# Mutating a nanobody against UPF0235 protein ENO24_05250

The target is the bacterial UPF0235 protein ENO24_05250.

Target sequence: MESHDEESQPTSVVLSVRVVPGASKSEIVGTEGDALKVRVAAPPVKGKANRELTKTLARALGIASRDVEVVAGHTARLKKVRVHGADPAAVSRLLASTDRLG

Starting nanobody, numbered sequentially along the chain: QVQLVESGGGLVQPGGSLRLSCAASGFTFGYSVMYWVRQAPGKGPEWLSHMLIADGTTKYTDSVKGRFTISRDNAKNTLYLQMNSLKPDDTAVYYCVAKTSSSPGIDYWGQGTQVTVSS

Computed backbone of the complex, before any changes:
């Protein structure tokens, strides 16, 4: 996929995410522990919560939901999520939203 | 393992300049937010500047605006702080700090480099 010039920009990135299901609104709400905290408006059934999580992250990153994949923790609230094709600047802006500089 | 190694500190006279470096490894540098933080003896940490590494967007605290410049070299996974017009009040340990995509809730700290501004 990516050529031998791998230093320029990776094709995907992994995020650690802690999911809070059963919320009234799907939204990224900061961090908890070492993970990004995401509330999802879906019941705590793994297929439904995972689909709502991928939609929420895709919306925040400006990509399609099919490009967001839960890769670990499918039945756990703490998950690893691979994001394909996201603009690295969008990822950095998401991280900076919890920034101490304000 | 995330590693951040600062260098370039030292003793400099008021009005002088120093350039700090922070060599980063163990995470995807281009997806990170990088910071310079300083801590003077007996004081709490002061967060001076950040850079969103992907697009180079920067922010500075008022105490260093116009005197300090954050920059990076993505090919070397290295962050820099150019410090000009140094004052005795800039004397501190300077730390490089990273916020990574794989551990968004953790700030990773380097070991620090001492800057002393004295005549």
């Amino acid at each position: 996929m990516e050529s031998h010039d791998e230093e320029s920009q990776p094709t995907s990135v992994v995020l650690s995410v802690r999911v809070v299901p059963g919320a009234s609104k799907s939204e990224i709400v900061g961090t908890e522990g070492d993970a990004l905290k995401v509330r999802v408006a879906a019941p705590p059934v793994k297929g439904k919560a995972n689909r709502e999580l991928t939609k929420t992250l895709a919306r925040a990153l400006g990509i399609a939901s099919r490009d967001v994949e839960v890769v670990a923790g499918h039945t756990a609230r703490l998950k690893k999520v691979r994001v394909h094709g996201a603009d690295p600047a969008a990822v950095s802006r998401l991280l900076a939203s919890t920034d101490r500089l304000g | 393992q995330v590693q951040l190694v600062e260098s370039g500190g030292g003793l400099v006279q008021p009005g002088g300049s120093l350039r700090l470096s922070c060599a980063a490894s163990g995470f995807t540098f281009g997806y990170s937010v990088m910071y310079w933080v300083r801590q003077a003896p007996g004081k709490g940490p002061e967060w001076l500047s950040h850079m969103l590494i992907a697009d180079g967007t920067t922010k500075y605290t008022d105490s260093v605006k116009g005197r300090f410049t954050i920059s990076r070299d993505n090919a070397k996974n290295t962050l820099y702080l150019q410090m000009n017009s140094l004052k005795p009040d800039d004397t501190a340990v300077y730390y490089c700090v990273a916020k990574t995509s794989s551990s968004p809730g953790i700030d990773y700290w380097g070991q620090g480099t001492q800057v002393t501004v004295s005549s």

All structures and binding effects here come from a computer model, and none has been measured.

## V33L

V33L, in CDR1, scores about level with the starting design, which remains the running best. Valine rests against S92, L95 and A96 on a target helix, and leucine keeps the last two. Nearby, binder Y35 shifts its packing from target D99 to R100. The site seems to accept a longer aliphatic side chain without rewarding it.

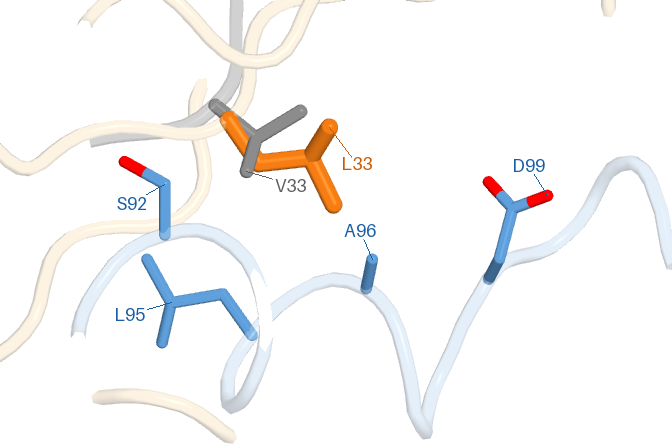
V33L beside target S92, L95, A96 and D99, with the old side chain gray, the new one orange and target residues blue. Dashes in these pictures mark polar contacts in a single prediction; the discussion ignores those that don't recur across predictions.

## I106L

The CDR3 mutation I106L gives a predicted gain and becomes the running best. Both isomers lie against D34 in a target loop, so the contacts don't explain the difference. Moving the branch point away from the backbone may let CDR3 settle more comfortably.

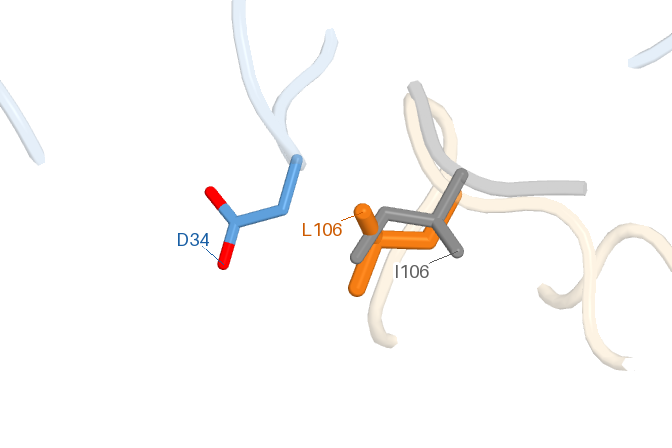
I106L next to target D34.

## S32D+V33I+I53V+S101T

S32D+V33I+I53V+S101T, spread over all three CDRs, underperforms the running best in silico and is dropped. Binder position 32 loses its backbone hydrogen bond to target S92. I33 keeps target L95 and A96 but lets go of S92, and V53 loses the faint contact isoleucine has there.

T101, meanwhile, engages more than serine does, packing against target V13, L15 and L95 and hydrogen bonding to the V14 backbone. The losses around S92 may outweigh this, but no single mutation can be blamed.

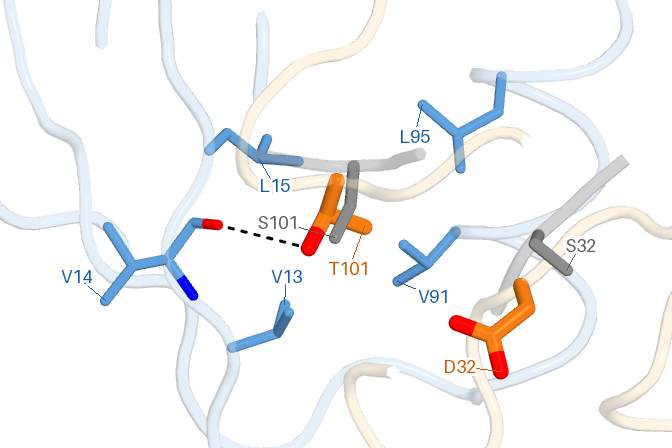
S101T and S32D, shown with target V13, V14, L15, V91 and L95.

## G105R

With G105R in CDR3, the design scores far below the running best, so glycine stays. G105 makes a main-chain hydrogen bond with the backbone of target D34, whereas the arginine variant cannot be placed reliably on the target. Such a close approach of two backbones probably leaves little room for a side chain.

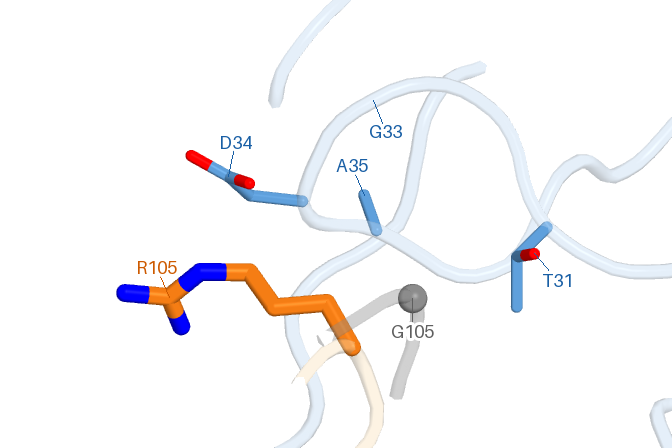
G105R with target T31, G33, D34 and A35.

## D55Y

D55Y, in CDR2, is a far poorer predicted binder and is discarded. Aspartate sits against target A89 and forms a salt bridge with R93. With tyrosine, the model finds no convincing binding arrangement. Losing the charge could matter, as could forcing a large ring against the helix, and this variant doesn't separate the two.

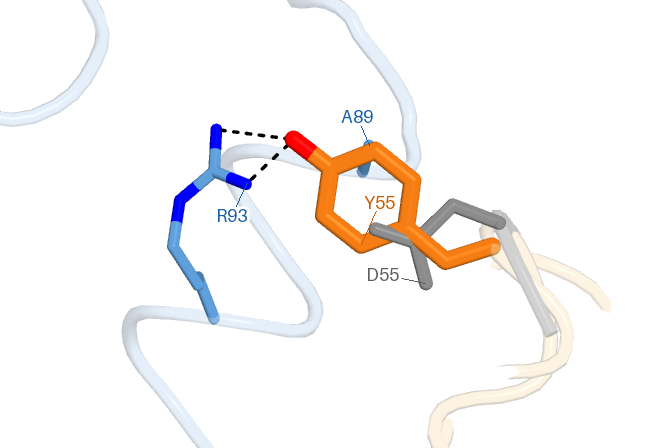
D55Y near target A89 and R93.

## A54G

A54G, also in CDR2, outperforms the running best in silico and is carried forward with I106L. Alanine leans on target P88 and A89 at the start of the helix. Glycine trades that packing for a backbone hydrogen bond to target S92, while binder Y31 loses its own backbone bond to that serine. Removing the methyl group plausibly lets CDR2 bring its main chain closer to the helix.

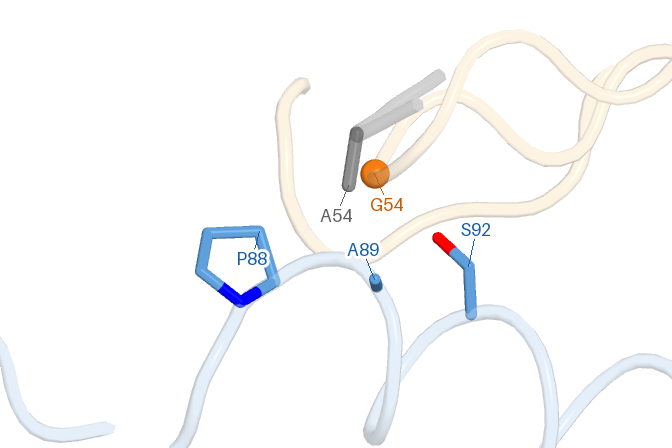
A54G alongside target P88, A89 and S92.

## I53L

The neighboring mutation I53L scores above the running best and is kept. Either residue only grazes target S92. The new contacts appear in CDR3, where binder S102 gains a backbone-to-backbone hydrogen bond with target V14 and binder P104 meets target S16. The benefit therefore looks indirect, perhaps arising from a change in how the loops sit.

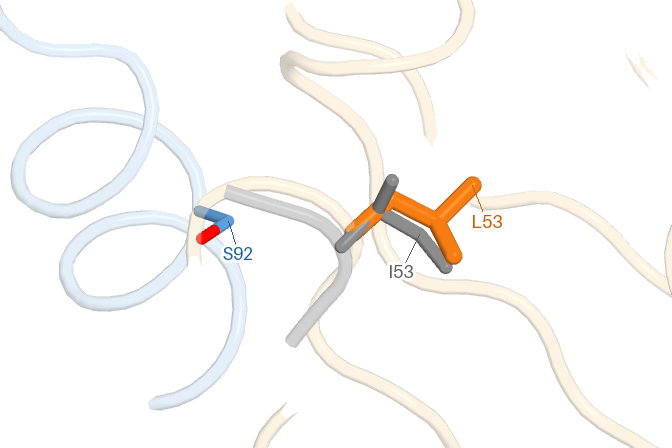
I53L and target S92.

## G105S

G105S brings a large predicted loss and is not kept. In the current running best, this CDR3 glycine only skims target T31, G33, D34 and A35. Serine hydrogen bonds to the target G33 backbone, packs against D34 and bonds to R100 through its own backbone. Binder P104 also picks up target D34.

These added contacts don't account for the loss. Since arginine also fares badly, the loop may depend on glycine's small size or the backbone angles it allows.

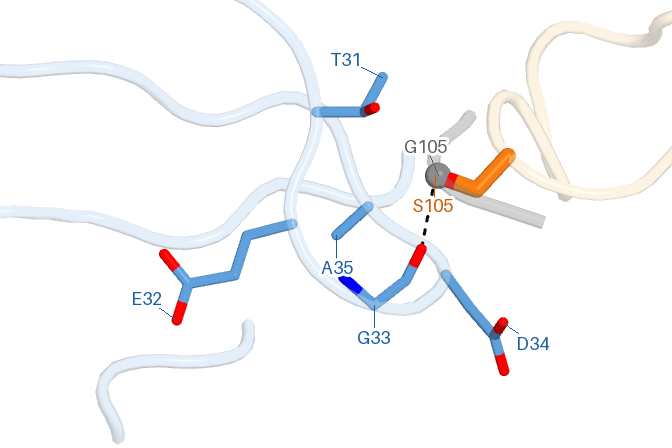
G105S beside target T31, E32, G33, D34 and A35.

## G30N

In CDR1, G30N scores far below the running best, which stays unchanged. Glycine has only a glancing contact with target P88. Asparagine packs against that proline and makes a backbone hydrogen bond to target S92, while binder P104 loses target S16. Extra contact at CDR1 might shift the nanobody at CDR3's expense, though the size of the loss isn't evident from the contacts.

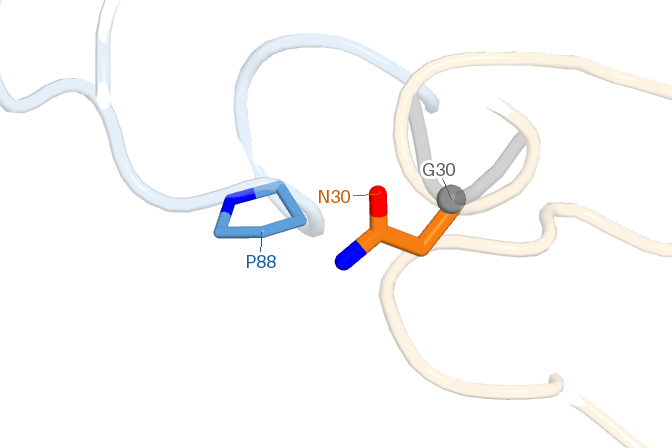
G30N next to target P88.

## S101F

S101F, in CDR3, yields a better predicted binder and the new running best. Serine merely brushes a largely hydrophobic patch of the target. Phenylalanine packs against V13, L15 and V83 from the target's strands and L61, V91 and L95 from its helices. Burying an aromatic ring among these aliphatic side chains is the likely source of the gain.

The loop adjusts too. Binder S102 moves its main-chain pairing from target V14 to S16, replacing its earlier bond to S16, and binder P104 loses contact with that serine.

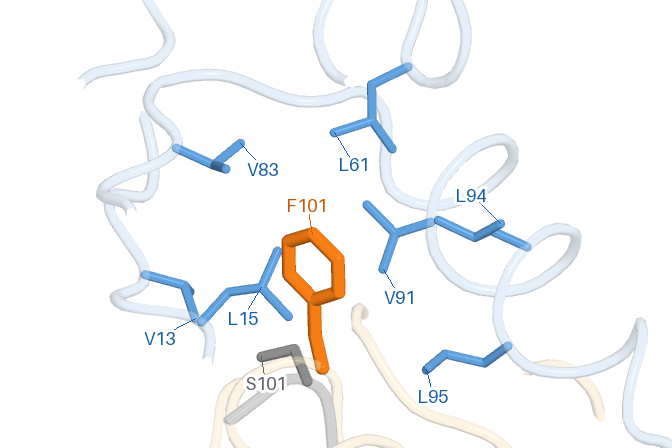
S101F among target V13, L15, L61, V83, V91, L94 and L95.

## Y31L

Y31L, in CDR1, underperforms by a wide margin in silico, so tyrosine is retained. Its ring spans target T11, V13, A86, P88 and V91, and it hydrogen bonds to the A86 backbone. Leucine reaches only P88 and V91. Hydrophobicity alone appears insufficient at a site that suits a broad ring with a polar tip.

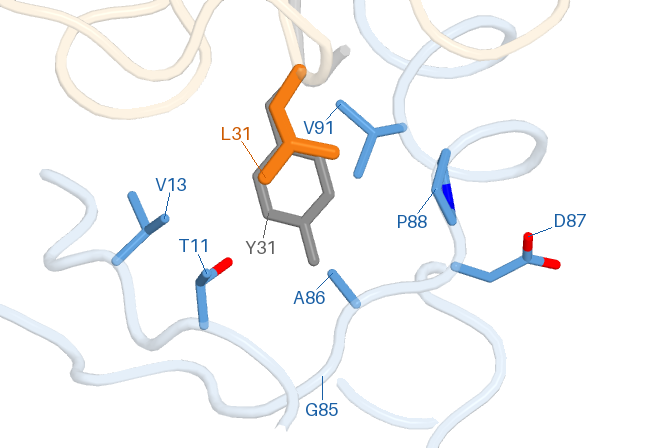
Y31L with target T11, V13, A86, P88, V91 and their neighbors.

## S102L

The CDR3 variant S102L is a poorer predicted binder than the running best and is set aside. Leucine finds target V13, but serine's main-chain hydrogen bond with target S16 disappears. The variant also relieves a close approach between two positive charges, binder K99 and target R100, and still falls behind. Pairing with the target strand may be worth more than added nonpolar contact.

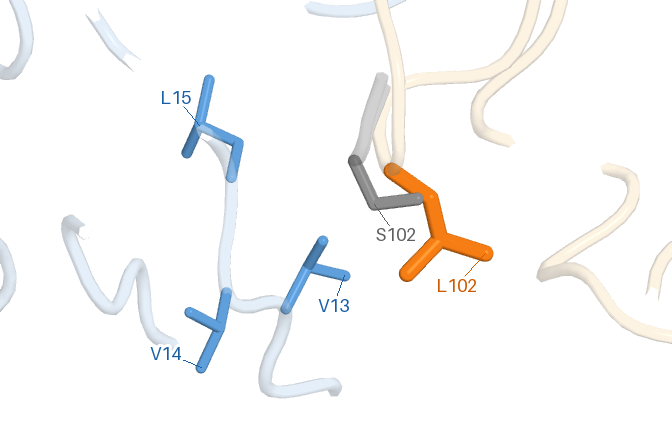
S102L along target V13, V14 and L15.

## T28N+Y31L+S102T+S103I

T28N+Y31L+S102T+S103I, in CDR1 and CDR3, produces a large predicted loss, and none of it is carried forward. Beforehand, binder T28 lightly touches target T11 and V13, and binder S103 lightly touches target D34, while the binder's Y31 and S102 supply the ring packing and strand pairing just described. The variant has no trustworthy modelled complex to compare. Y31L is very costly alone and could be enough, which leaves the other mutations unjudged.

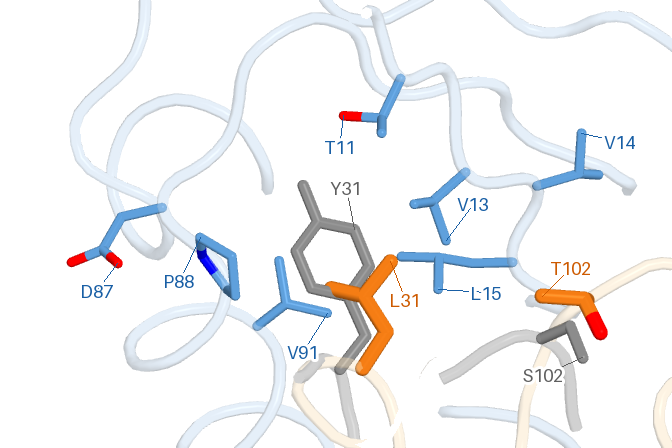
Y31L and S102T with target T11, V13, V14, L15, D87, P88 and V91.

## V33E

V33E scores far below the running best and is dropped. The CDR1 valine covers target S92, L95 and A96, while the glutamate variant gives no dependable placement. A carboxylate would probably have to shed water against this mostly nonpolar helix face, a cost that the tolerated leucine avoids.

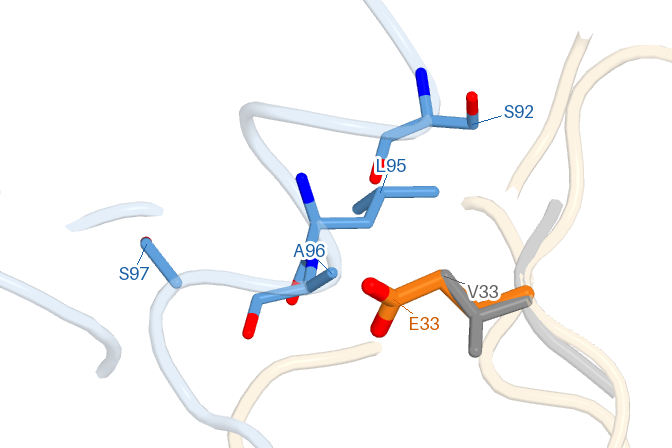
V33E laid onto the earlier design's pose, with target S92, L95, A96 and S97.

## Y35V

Y35V, in CDR1, makes a much poorer predicted binder, and the running best stands. Tyrosine lies against target R100, whereas valine scarcely reaches target D99. CDR3 changes as well: binder K99 gains target D99 and moves clear of R100, binder F101 loses target L61, and binder S102 loses its backbone pairing with target S16. The tyrosine may both contact the target and help hold CDR3 in position.

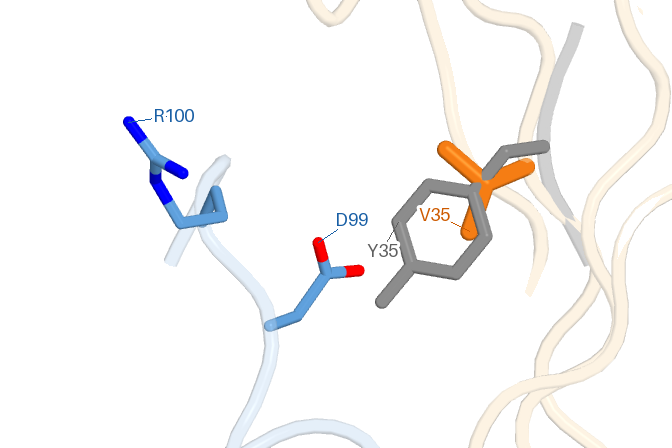
Y35V near target D99 and R100.

## V33L+D55T+S103N+L106K

V33L+D55T+S103N+L106K outperforms the running best in silico and replaces it. In CDR1, L33 contacts target L95 and D99 in place of valine's S92, L95 and A96. In CDR2, T55 keeps target A89 and exchanges the R93 salt bridge for a backbone hydrogen bond to S92. In CDR3, N103 hydrogen bonds to target S16, where serine only grazes D34. K106 still packs against target D34, now with a complementary charge, though no salt bridge is modelled.

Elsewhere, binder Y35 and S102 gain hydrogen bonds to the backbones of target R100 and V14, respectively. Binder K99 moves from target L95 to T98, and binder L52 loses target R93.

The credit belongs to the set, since only V33L has been tried alone, with no clear effect in an earlier background. The R93 salt bridge is dispensable in this combination, which suggests that bulk contributes to the D55Y loss.

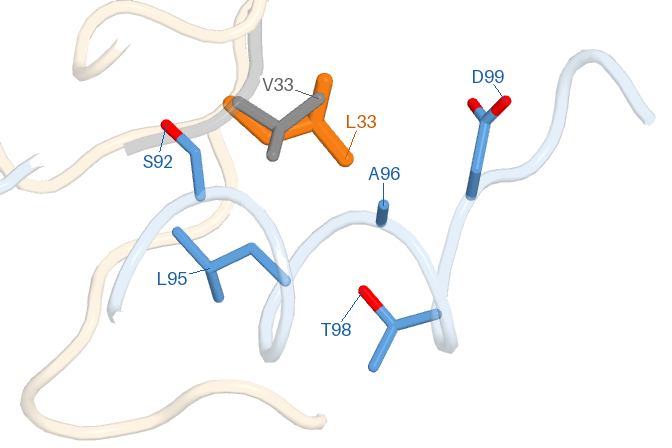
V33L with target S92, L95, A96, T98 and D99.

## G54D

G54D, in CDR2, scores below the running best and is not adopted. Aspartate touches target P88 but gives up glycine's backbone hydrogen bond to S92, and binder T55 loses both target A89 and its own bond to S92. Alanine at this position also contacts P88 without the S92 bond, so a side chain here seems to hold the loop away from that serine.

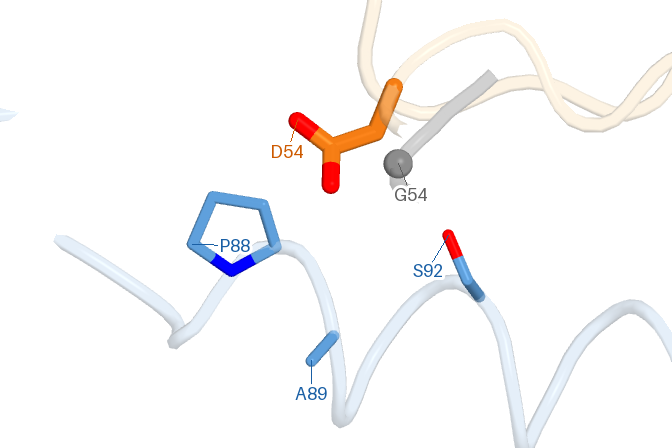
G54D beside target P88, A89 and S92.

## The final design and what the target wants

The overall best carries V33L+I53L+A54G+D55T+S101F+S103N+I106K relative to the start, with position 106 passing through leucine. It is a far better predicted binder than the starting nanobody, and its interface is modelled with confidence.

Final sequence: QVQLVESGGGLVQPGGSLRLSCAASGFTFGYSLMYWVRQAPGKGPEWLSHMLLGTGTTKYTDSVKGRFTISRDNAKNTLYLQMNSLKPDDTAVYYCVAKTFSNPGKDYWGQGTQVTVSS

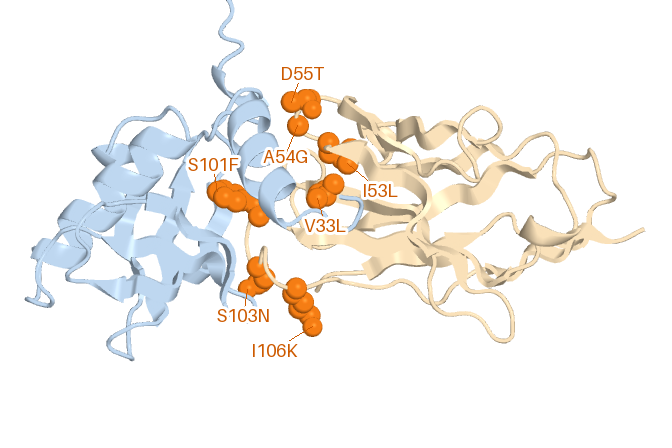
The whole final complex, with the target pale blue, the binder pale orange and side chains that differ from the start as orange spheres.

The predictions favor aromatic anchors on the binder. F101 fills the hydrophobic patch formed by target V13, L15, L61, V83 and V91. Y31 covers the adjacent surface around target P88 and bonds to the A86 backbone, and Y35 engages target D99 and R100. Smaller aliphatic replacements for either tyrosine bring large predicted losses.

Along the target helix, the model prefers valine or leucine at binder position 33, facing target L95. In CDR2 it favors leucine at 53, glycine at 54 and a compact residue such as threonine at 55, with the main chain bonding to target S92. In CDR3, the small polar S102 and N103 suit the target strand at V14 and S16, while G105 pairs with the target D34 backbone and leucine or lysine at 106 rests on that aspartate.

Other contacts are present but untested by mutation. These include binder P104 against target L15, T31, A35 and L36, binder H50 with target D99, and binder W47 and D107 with target R100.

The predictions argue against replacing the binder's glycines at 30, 54 and 105, and against glutamate at 33, a bulky ring at 55 or leucine at 102. They favor adding bulk where the target offers a hydrophobic pocket and keeping residues small where the binder's backbone does the binding.